# A minibinder against an anti-RNA polymerase sigma 70 factor

The target, an anti-sigma 70 factor from unclassified Gammaproteobacteria: MLKQTESKTQHWGKVDQLIEGWLKERQDLIILYCAVDGLKEFAPNDTPISVKLQAFSQLLIDYVSAGHFEIYDELTQEAEEFKDDYSGLVNTILPRIQESTELALDFNDKYANLELCIESLHQVATDLSLLGEKMVDRFELEDQMIDVLHTRHREMVA

The starting design, an 82-residue minibinder: EDILEYYRKQTSIMKAIAKIRNGDDDDDDKDDDAIAILALKRAIREIDDNPELSDLPEFAFNLVERKFDSSTIKEAWEEINQ

Computed backbone of the complex, before any changes:
Amino acid sequence: MLKQTESKTQHWGKVDQLIEGWLKERQDLIILYCAVDGLKEFAPNDTPISVKLQAFSQLLIDYVSAGHFEIYDELTQEAEEFKDDYSGLVNTILPRIQESTELALDFNDKYANLELCIESLHQVATDLSLLGEKMVDRFELEDQMIDVLHTRHREMVA
Amino acid sequence: EDILEYYRKQTSIMKAIAKIRNGDDDDDDKDDDAIAILALKRAIREIDDNPELSDLPEFAFNLVERKFDSSTIKEAWEEINQ
Repeated sequence: MLKQTESKTQHWGKVDQLIEGWLKERQDLIILYCAVDGLKEFAPNDTPISVKLQAFSQLLIDYVSAGHFEIYDELTQEAEEFKDDYSGLVNTILPRIQESTELALDFNDKYANLELCIESLHQVATDLSLLGEKMVDRFELEDQMIDVLHTRHREMVA
Repeated sequence: EDILEYYRKQTSIMKAIAKIRNGDDDDDDKDDDAIAILALKRAIREIDDNPELSDLPEFAFNLVERKFDSSTIKEAWEEINQ
């Protein structure tokens, strides 16, 4: 049986399914951020803040890891296949994404462990505020990557 | 259908959340932002009250998306202010 090289259409479809699945991870992340942010109007919250912070920290690391180890690589491989001149865009975007990754790692160092979480709770409002700003920055950059490196190819494979 | 449009909606929601948390209030679209934030707060409360929701983020996203259809959000807003 001879293997055939995947067509651009088949590869585009696989990447499209990948980012569809990743959308759910981002949605989970936003919702859990709101839950740990303690939006005061949702006051009937019996779950300890430390438990919510640990769950959020885990999801945050999972999200940034999927980006770096799977999603961004797949997007750049698609751009290479479609022969895009993507290097200027990616070289601009990835260092800025890395800034938010470093902040996510710092957040996880403080809040993933119960003892450290308790010691750090006095900072949590400030840490969540800065993290929220960096999540917005990261999401905008990721949306731009998806647009330029994947979505714009849709008419070429349809 | 257009997966990028859903990503952009998530980004817009997160921007609204960050704006509220950081206290930036020089925005001309305060009424729309307030309605969107209220819808998100309700979505989170529904998830907390219903631990059997298997697709929590999708449920919350769909609830917020429905609340950007302004008639339902405005009705809920008026009830809260009664």

The site is a largely helical surface where target Leu23, Ile30, Tyr33, Cys34, Val136 and Phe139 form a hydrophobic strip bordered by acidic residues. The binder lays the first of its three helices along it. All structures and binding outcomes here are model predictions, not assay measurements.

Each trial is compared with the parent sequence, the best design up to that point.

## Trial 1: Q10A, D25L

Q10A with D25L gives a large predicted loss, and the model cannot place the binder confidently. In helix 1, binder Gln10 hydrogen-bonds to the target's Leu23 backbone and lies against its Arg26 and Ile30, while binder Asp25 has no lasting contact. Alanine may underfill the space at 10, though either mutation could be responsible.

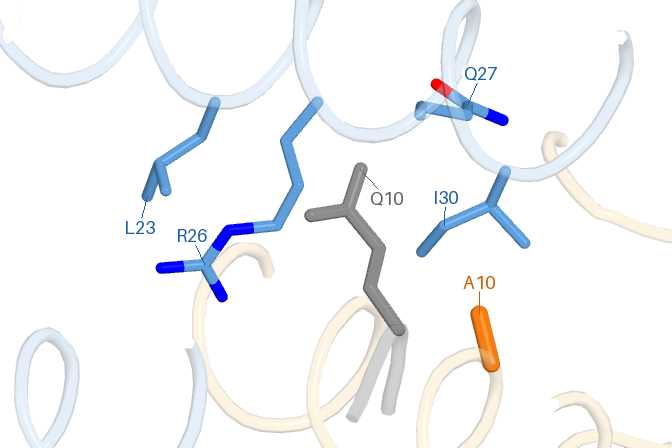
Q10A beside target Leu23, Arg26, Gln27 and Ile30, with the old side chain gray, the new orange and the target's residues blue. Only one of the repeated predictions is pictured each time, with dashes for its possible hydrogen bonds; a bond that most other predictions lack is treated as absent in the text.

## Trial 2: E1R, I13T, I44M

E1R, I13T and I44M are predicted to weaken binding greatly, leaving no reliable pose. Binder Glu1 and Ile13 only graze the target, and Ile44 in helix 2 has no steady contact, so the interface offers little explanation.

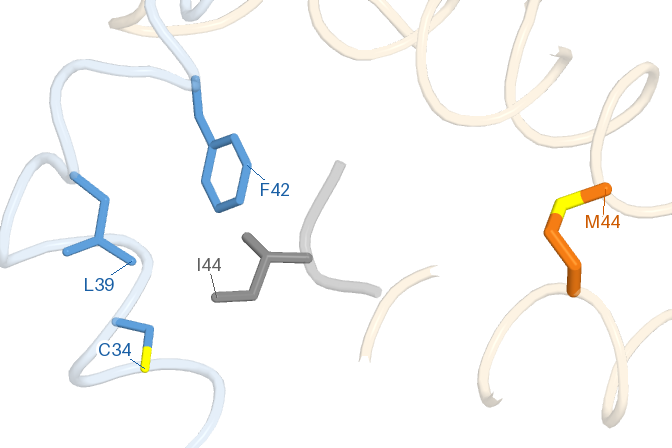
I44M, overlaid on the parent's pose, near target Cys34, Leu39 and Phe42.

## Trial 3: R8K, K41R, E58M

With R8K, K41R and E58M, predicted binding is essentially unchanged. Binder Arg8 forms a salt bridge with target Asp147, whereas lysine only brushes target Asp143, so the bridge seems dispensable. The other positions engage nothing before or after.

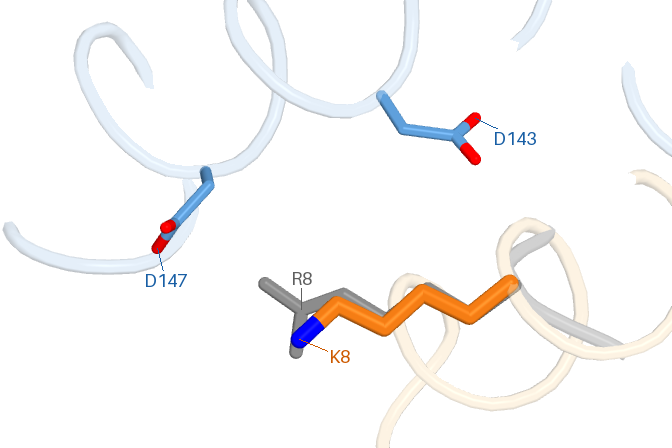
R8K beside target Asp143 and Asp147.

## Trial 4: K41M, F61R

K41M and F61R leave predicted affinity about level. Binder Met41 gains a contact with target Cys34, without evident benefit, and position 61 stays off the interface. The starting design remains the parent sequence.

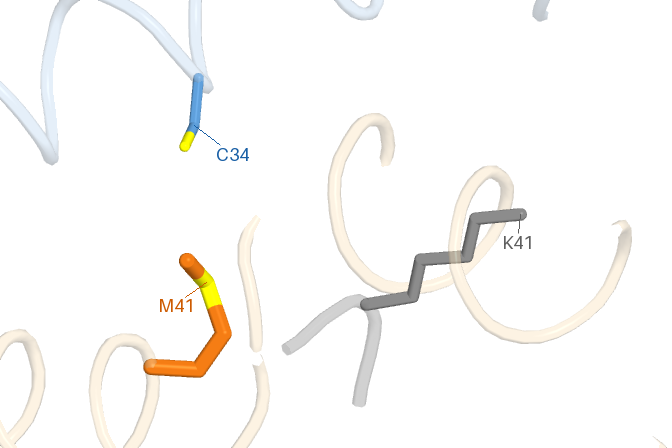
K41M near target Cys34, with the old binder overlaid on the new pose.

## Trial 5: N22R, P57A, F59A

N22R, P57A and F59A bring a predicted gain and are carried forward. Binder Asn22 hydrogen-bonds to target Ser129 and Glu133; arginine instead pairs its charge with Glu133. Helix 3 also engages, with binder Ala59 settling against target Ile31 and Cys34, and binder Arg66 bonding to the Cys34 backbone. Removing a proline may steady that helix, but the contributions cannot be separated.

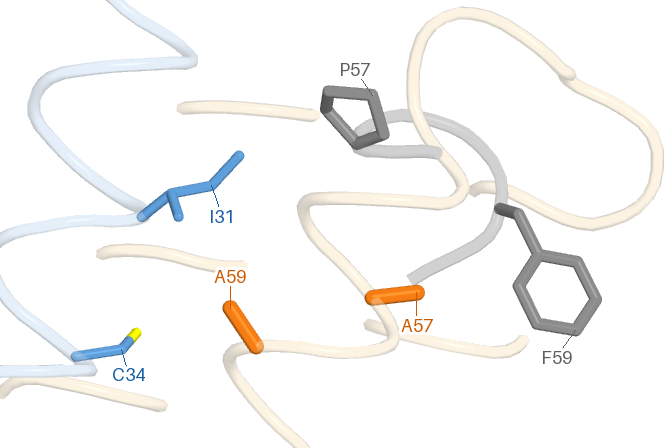
F59A and P57A near target Ile31 and Cys34, with the old binder overlaid on the new pose.

## Trial 6: R22H, A59G

After R22H and A59G, predicted affinity decreases sharply. Mostly neutral histidine reduces the salt bridge with target Glu133 to a hydrogen bond. Glycine loses the packing against target Ile31, scarcely reaches Cys34 and may loosen helix 3. Either could account for the drop.

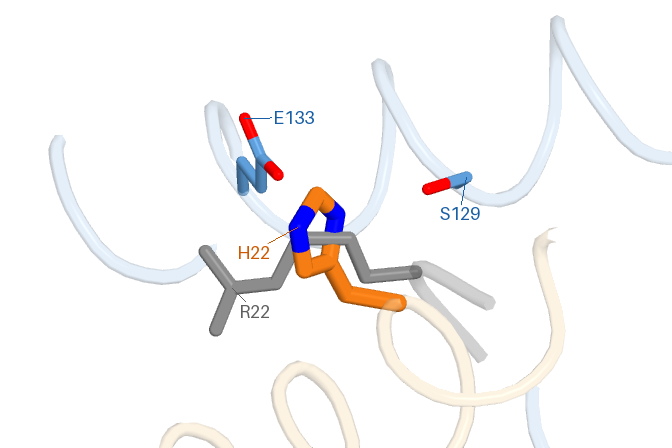
R22H beside target Ser129 and Glu133.

## Trial 7: K19Q, L63F

K19Q and L63F are predicted to strengthen binding, and both join the parent sequence. Position 19 stays clear of the target. Binder Phe63 rests on target Cys34 as leucine did, perhaps covering it more fully. Elsewhere, binder Ala18 meets target Gly132 and binder Arg21 gains a hydrogen bond to target Tyr33, although binder Ala59 leaves Cys34.

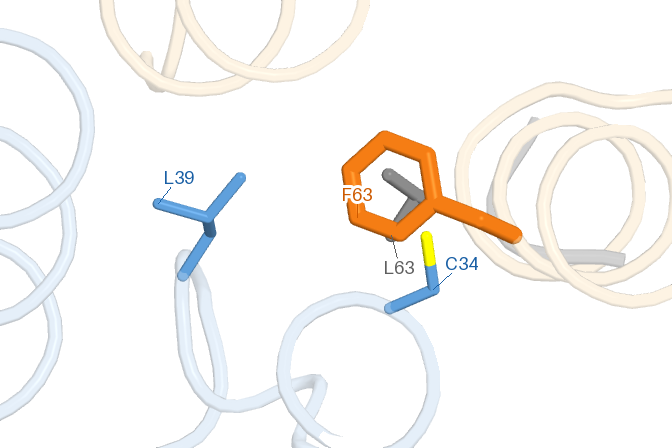
L63F beside target Cys34 and Leu39.

## Trial 8: R21Q, F63S

R21Q plus F63S produces a steep predicted loss. Binder Arg21 bonds to the backbone of target Tyr33 and Val36 and lies against Tyr33 and Leu128; glutamine bonds to target Tyr33 and Asp37 but gives up that packing. Small, polar Ser63 hardly reaches target Cys34. Both positions lose nonpolar contact, a plausible cause.

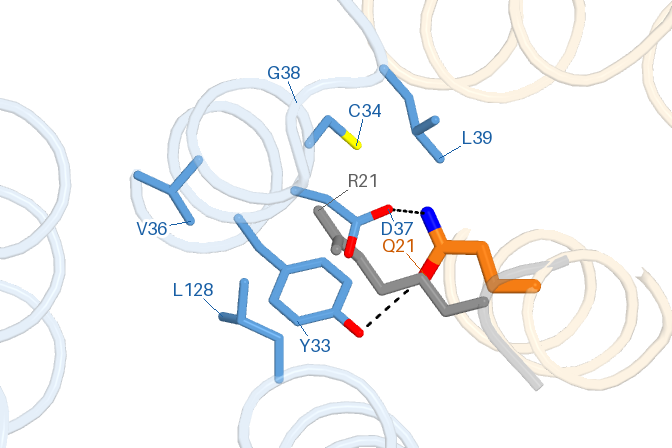
R21Q among target Tyr33, Val36, Asp37 and Leu128.

## Trial 9: I3S, R8Y

I3S and R8Y make no appreciable difference to predicted binding. Serine abandons binder Ile3's packing against target Ile19 and Glu20. Binder Tyr8 lies on target Asp143 and Asp147 in place of the salt bridge, again suggesting that arginine is optional here.

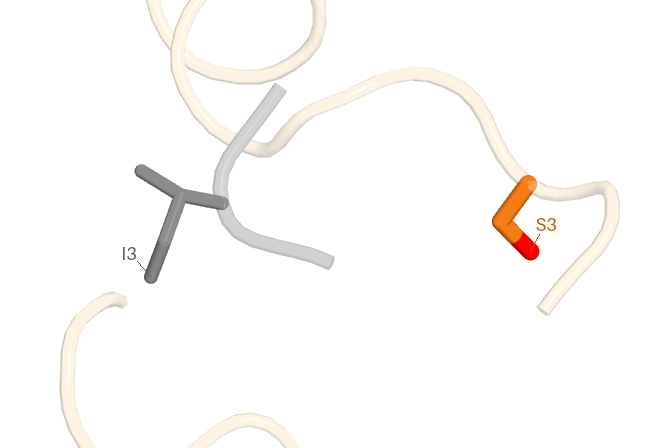
I3S, with the old binder overlaid on the new pose and no target residue near enough to draw.

## Trial 10: E1R, R21L

With E1R and R21L, predicted affinity holds steady. Position 1 remains free. Leucine cannot make binder Arg21's hydrogen bonds, yet still packs against target Tyr33, along with Asp37. Nonpolar contact may therefore matter more than charge at 21.

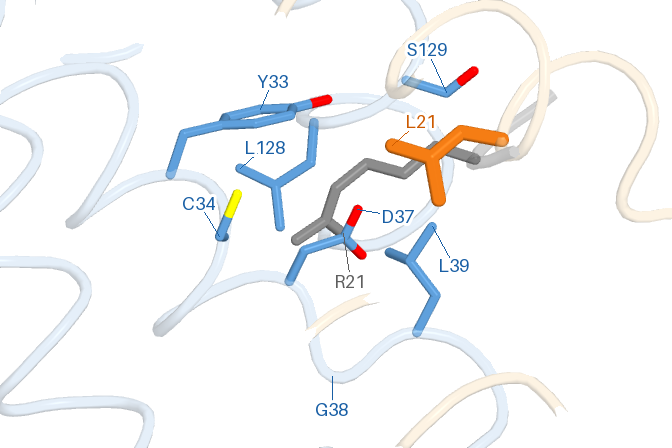
R21L among target Tyr33, Asp37 and Leu128.

## Trial 11: L4V, M14I, A60V

L4V, M14I and A60V make predicted binding weaker. Binder Met14 reaches into the hydrophobic strip; branched isoleucine keeps target Ile30, Tyr33, Val136 and Phe139 but misses Gly132 and Met135. Binder Val4 retains target Thr151 while losing Asp143, Ile146 and Asp147, and Val60 has no steady contact. Shorter reach at 4 or 14 is a likely cause.

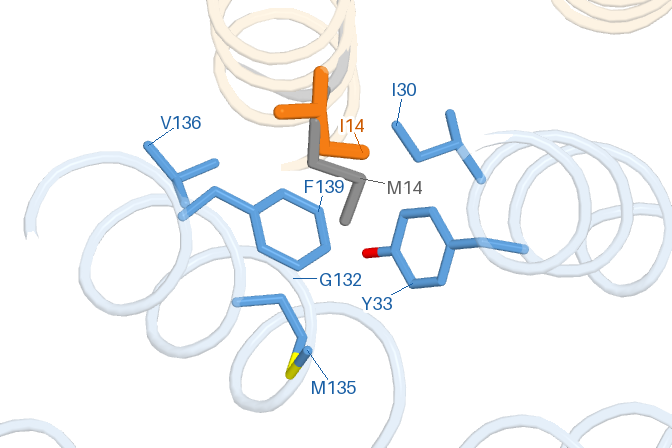
M14I among target Ile30, Tyr33, Gly132, Met135, Val136 and Phe139.

## Trial 12: F63M, K67R

F63M and K67R yield neither a predicted gain nor a loss. Methionine covers target Cys34 much as phenylalanine does, suggesting that an aromatic ring is unnecessary. Binder Lys67 lies against target Asp37, which arginine only skims. The parent sequence is still that of trial 7.

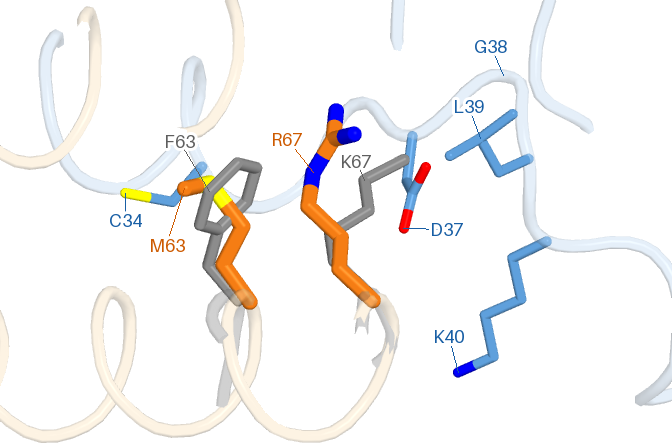
K67R and F63M near target Cys34, Asp37 and Leu39.

## Trial 13: I3R, Q10V

With I3R and Q10V, predicted affinity increases, and the pair is carried forward. Binder Arg3 replaces isoleucine's packing on target Ile19 and Glu20 with salt bridges to Asp16 and Glu20, and leans on Leu23. Binder Val10 gives up glutamine's backbone hydrogen bond but fits against target Gln27 and Ile30. Binder Tyr6 also gains a hydrogen bond to Gln27. Both substitutions seem suited to their surroundings, though neither is tested alone.

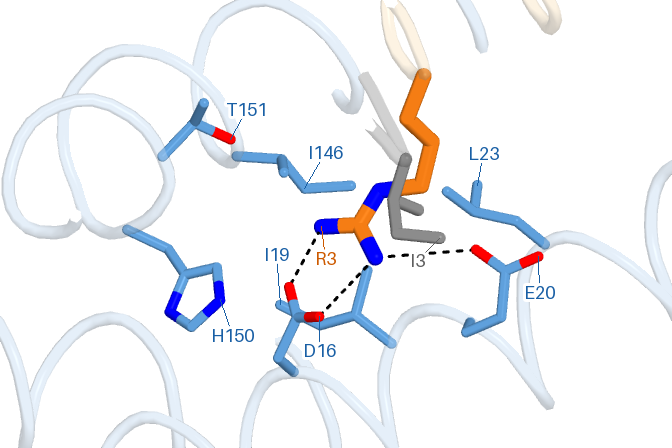
I3R beside target Asp16, Ile19, Glu20 and Leu23.

## Trial 14: L38V, D55E

L38V and D55E leave predicted binding much as it was. The longer binder Glu55 makes fuller contact with target Ile31, to no apparent advantage, while position 38 in helix 2 stays out of contact.

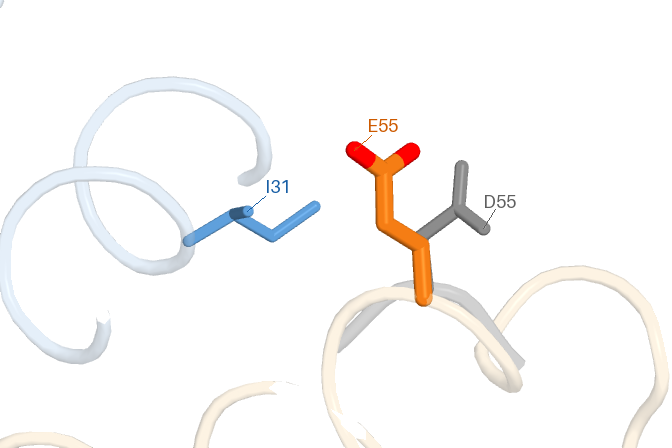
D55E beside target Ile31.

## Trial 15: I13M, E52T, K67D

I13M, E52T and K67D cause a severe predicted loss, with no trustworthy pose. In the parent sequence, binder Ile13 and Lys67 graze the target, and the backbone of loop residue Glu52 bonds to target Gln27. Aspartate at 67 might repel target Asp37, but the cause is unresolved.

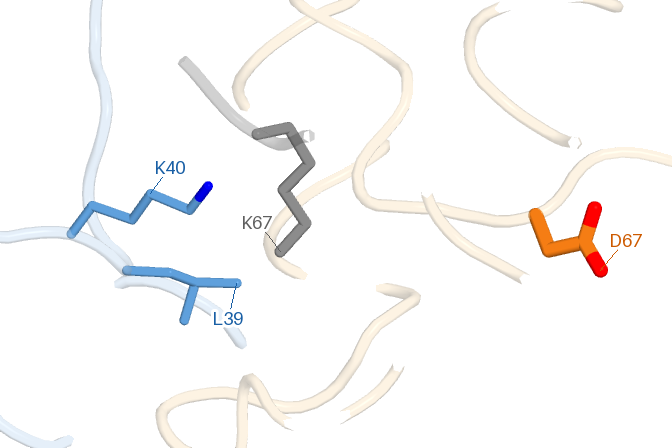
K67D, overlaid on the parent's pose, near target Leu39 and Lys40.

## Trial 16: Y6K, L53Q

Y6K and L53Q are predicted to weaken binding. Lysine loses binder Tyr6's hydrogen bond to target Gln27, and binder Val10 also parts from that residue. Gln53, in the binder's loop, bonds to Gln27 where leucine only brushed it, which apparently does not compensate.

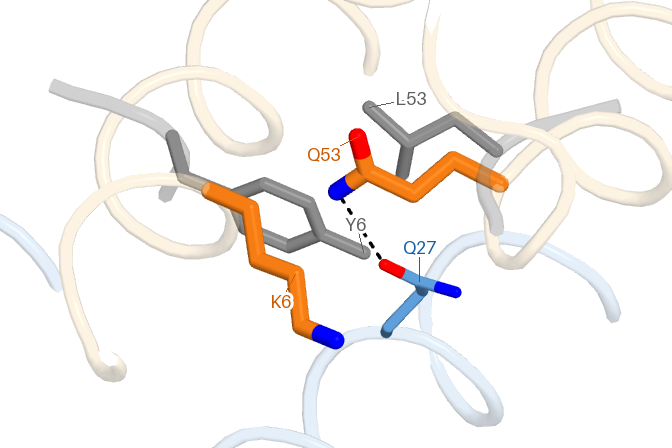
L53Q and Y6K near target Gln27.

## Trial 17: E1S, K30D

For E1S and K30D, predicted affinity is about the same. Binder Ser1 lightly touches target Thr151 and Arg154, and position 30 in helix 2 contacts nothing with either charge.

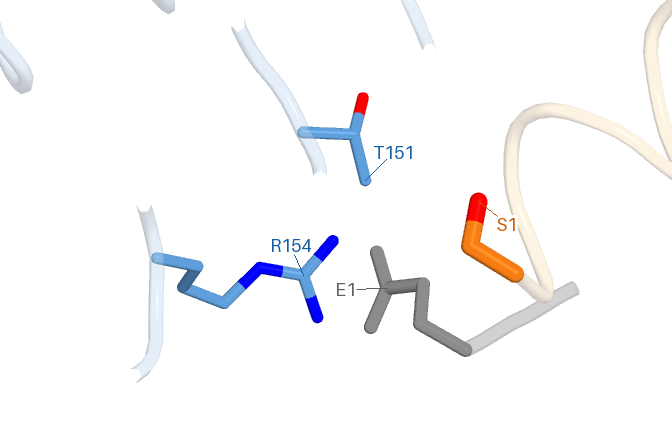
E1S near target Thr151 and Arg154, with the old binder overlaid on the new pose.

## Trial 18: Y7F, L53R

Y7F with L53R results in a predicted loss. Binder Phe7 packs against target Leu23 just as tyrosine does, while Arg53 loses leucine's slight contact with target Gln27. The neighboring bond from the binder's Glu52 backbone to Gln27 disappears, so a disturbed loop is one possible reason.

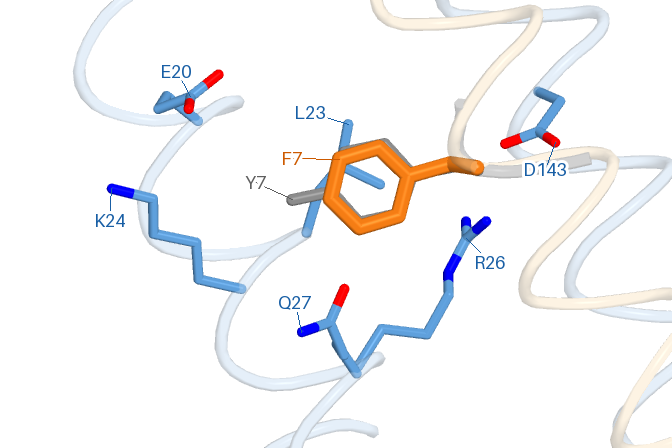
Y7F near target Leu23, Arg26, Gln27 and Asp143.

## Trial 19: L56I, K67R

Under L56I and K67R, predicted binding is weaker. Binder Ile56 keeps leucine's contacts with target Ile30 and Ile31, and Arg67 gains a salt bridge with target Asp37, but binder Arg21 loses a hydrogen bond to target Tyr33. K67R was tolerated in trial 12, which tentatively points to isoleucine's branched shape fitting helix 3 less well.

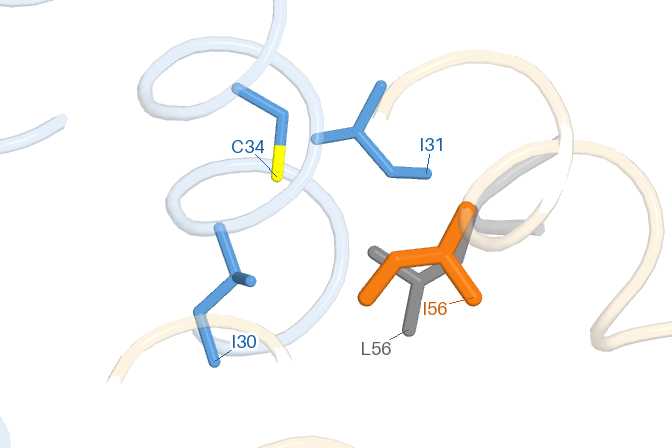
L56I beside target Ile30, Ile31 and Cys34.

## The final design

The best design comes from trial 13 and carries I3R, Q10V, K19Q, N22R, P57A, F59A and L63F. Its interface is confidently modelled, and its predicted binding is far stronger than the starting design's.

Its sequence: EDRLEYYRKVTSIMKAIAQIRRGDDDDDDKDDDAIAILALKRAIREIDDNPELSDLAEAAFNFVERKFDSSTIKEAWEEINQ

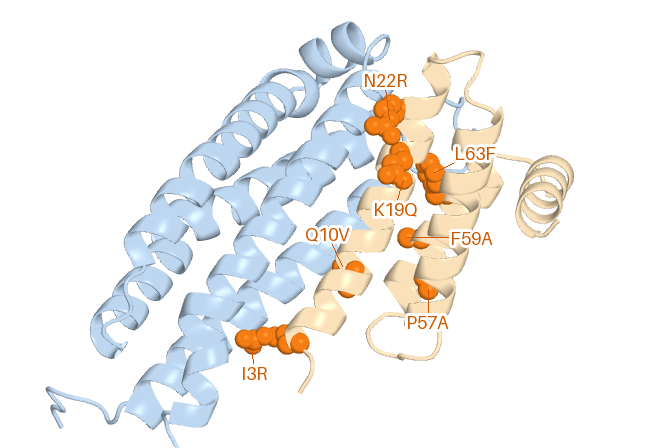
The final complex, with the target pale blue, the binder pale orange and side chains that differ from the start as orange spheres.

## What this target wants from a binder

The predictions favor a helix with a hydrophobic middle and positive charges toward its ends. Binder Met14 occupies the patch around target Met135 and Phe139, supported by Tyr7, Val10, Thr11 and Ile17. Arginines at binder positions 3 and 22 meet target Asp16/Glu20 and Glu133. Position 21 appears to need packing against target Tyr33, from arginine or leucine, and binder Tyr6 supplies a hydrogen bond to target Gln27.

In helix 3, the predictions favor Leu56 against target Ile30 and Ile31, alanine at 59, a sizeable hydrophobic residue at 63 and Arg66 beside target Asp37. Binder positions 1 and 8 seem tolerant.

Because mutations always come in groups, the cautions are tentative. The predictions argue against shortened reach at binder positions 4 and 14, alanine at 10, histidine at 22, isoleucine at 56, glycine at 59, small polar residues at 63, acid at 67 and changes to the loop at 52–53.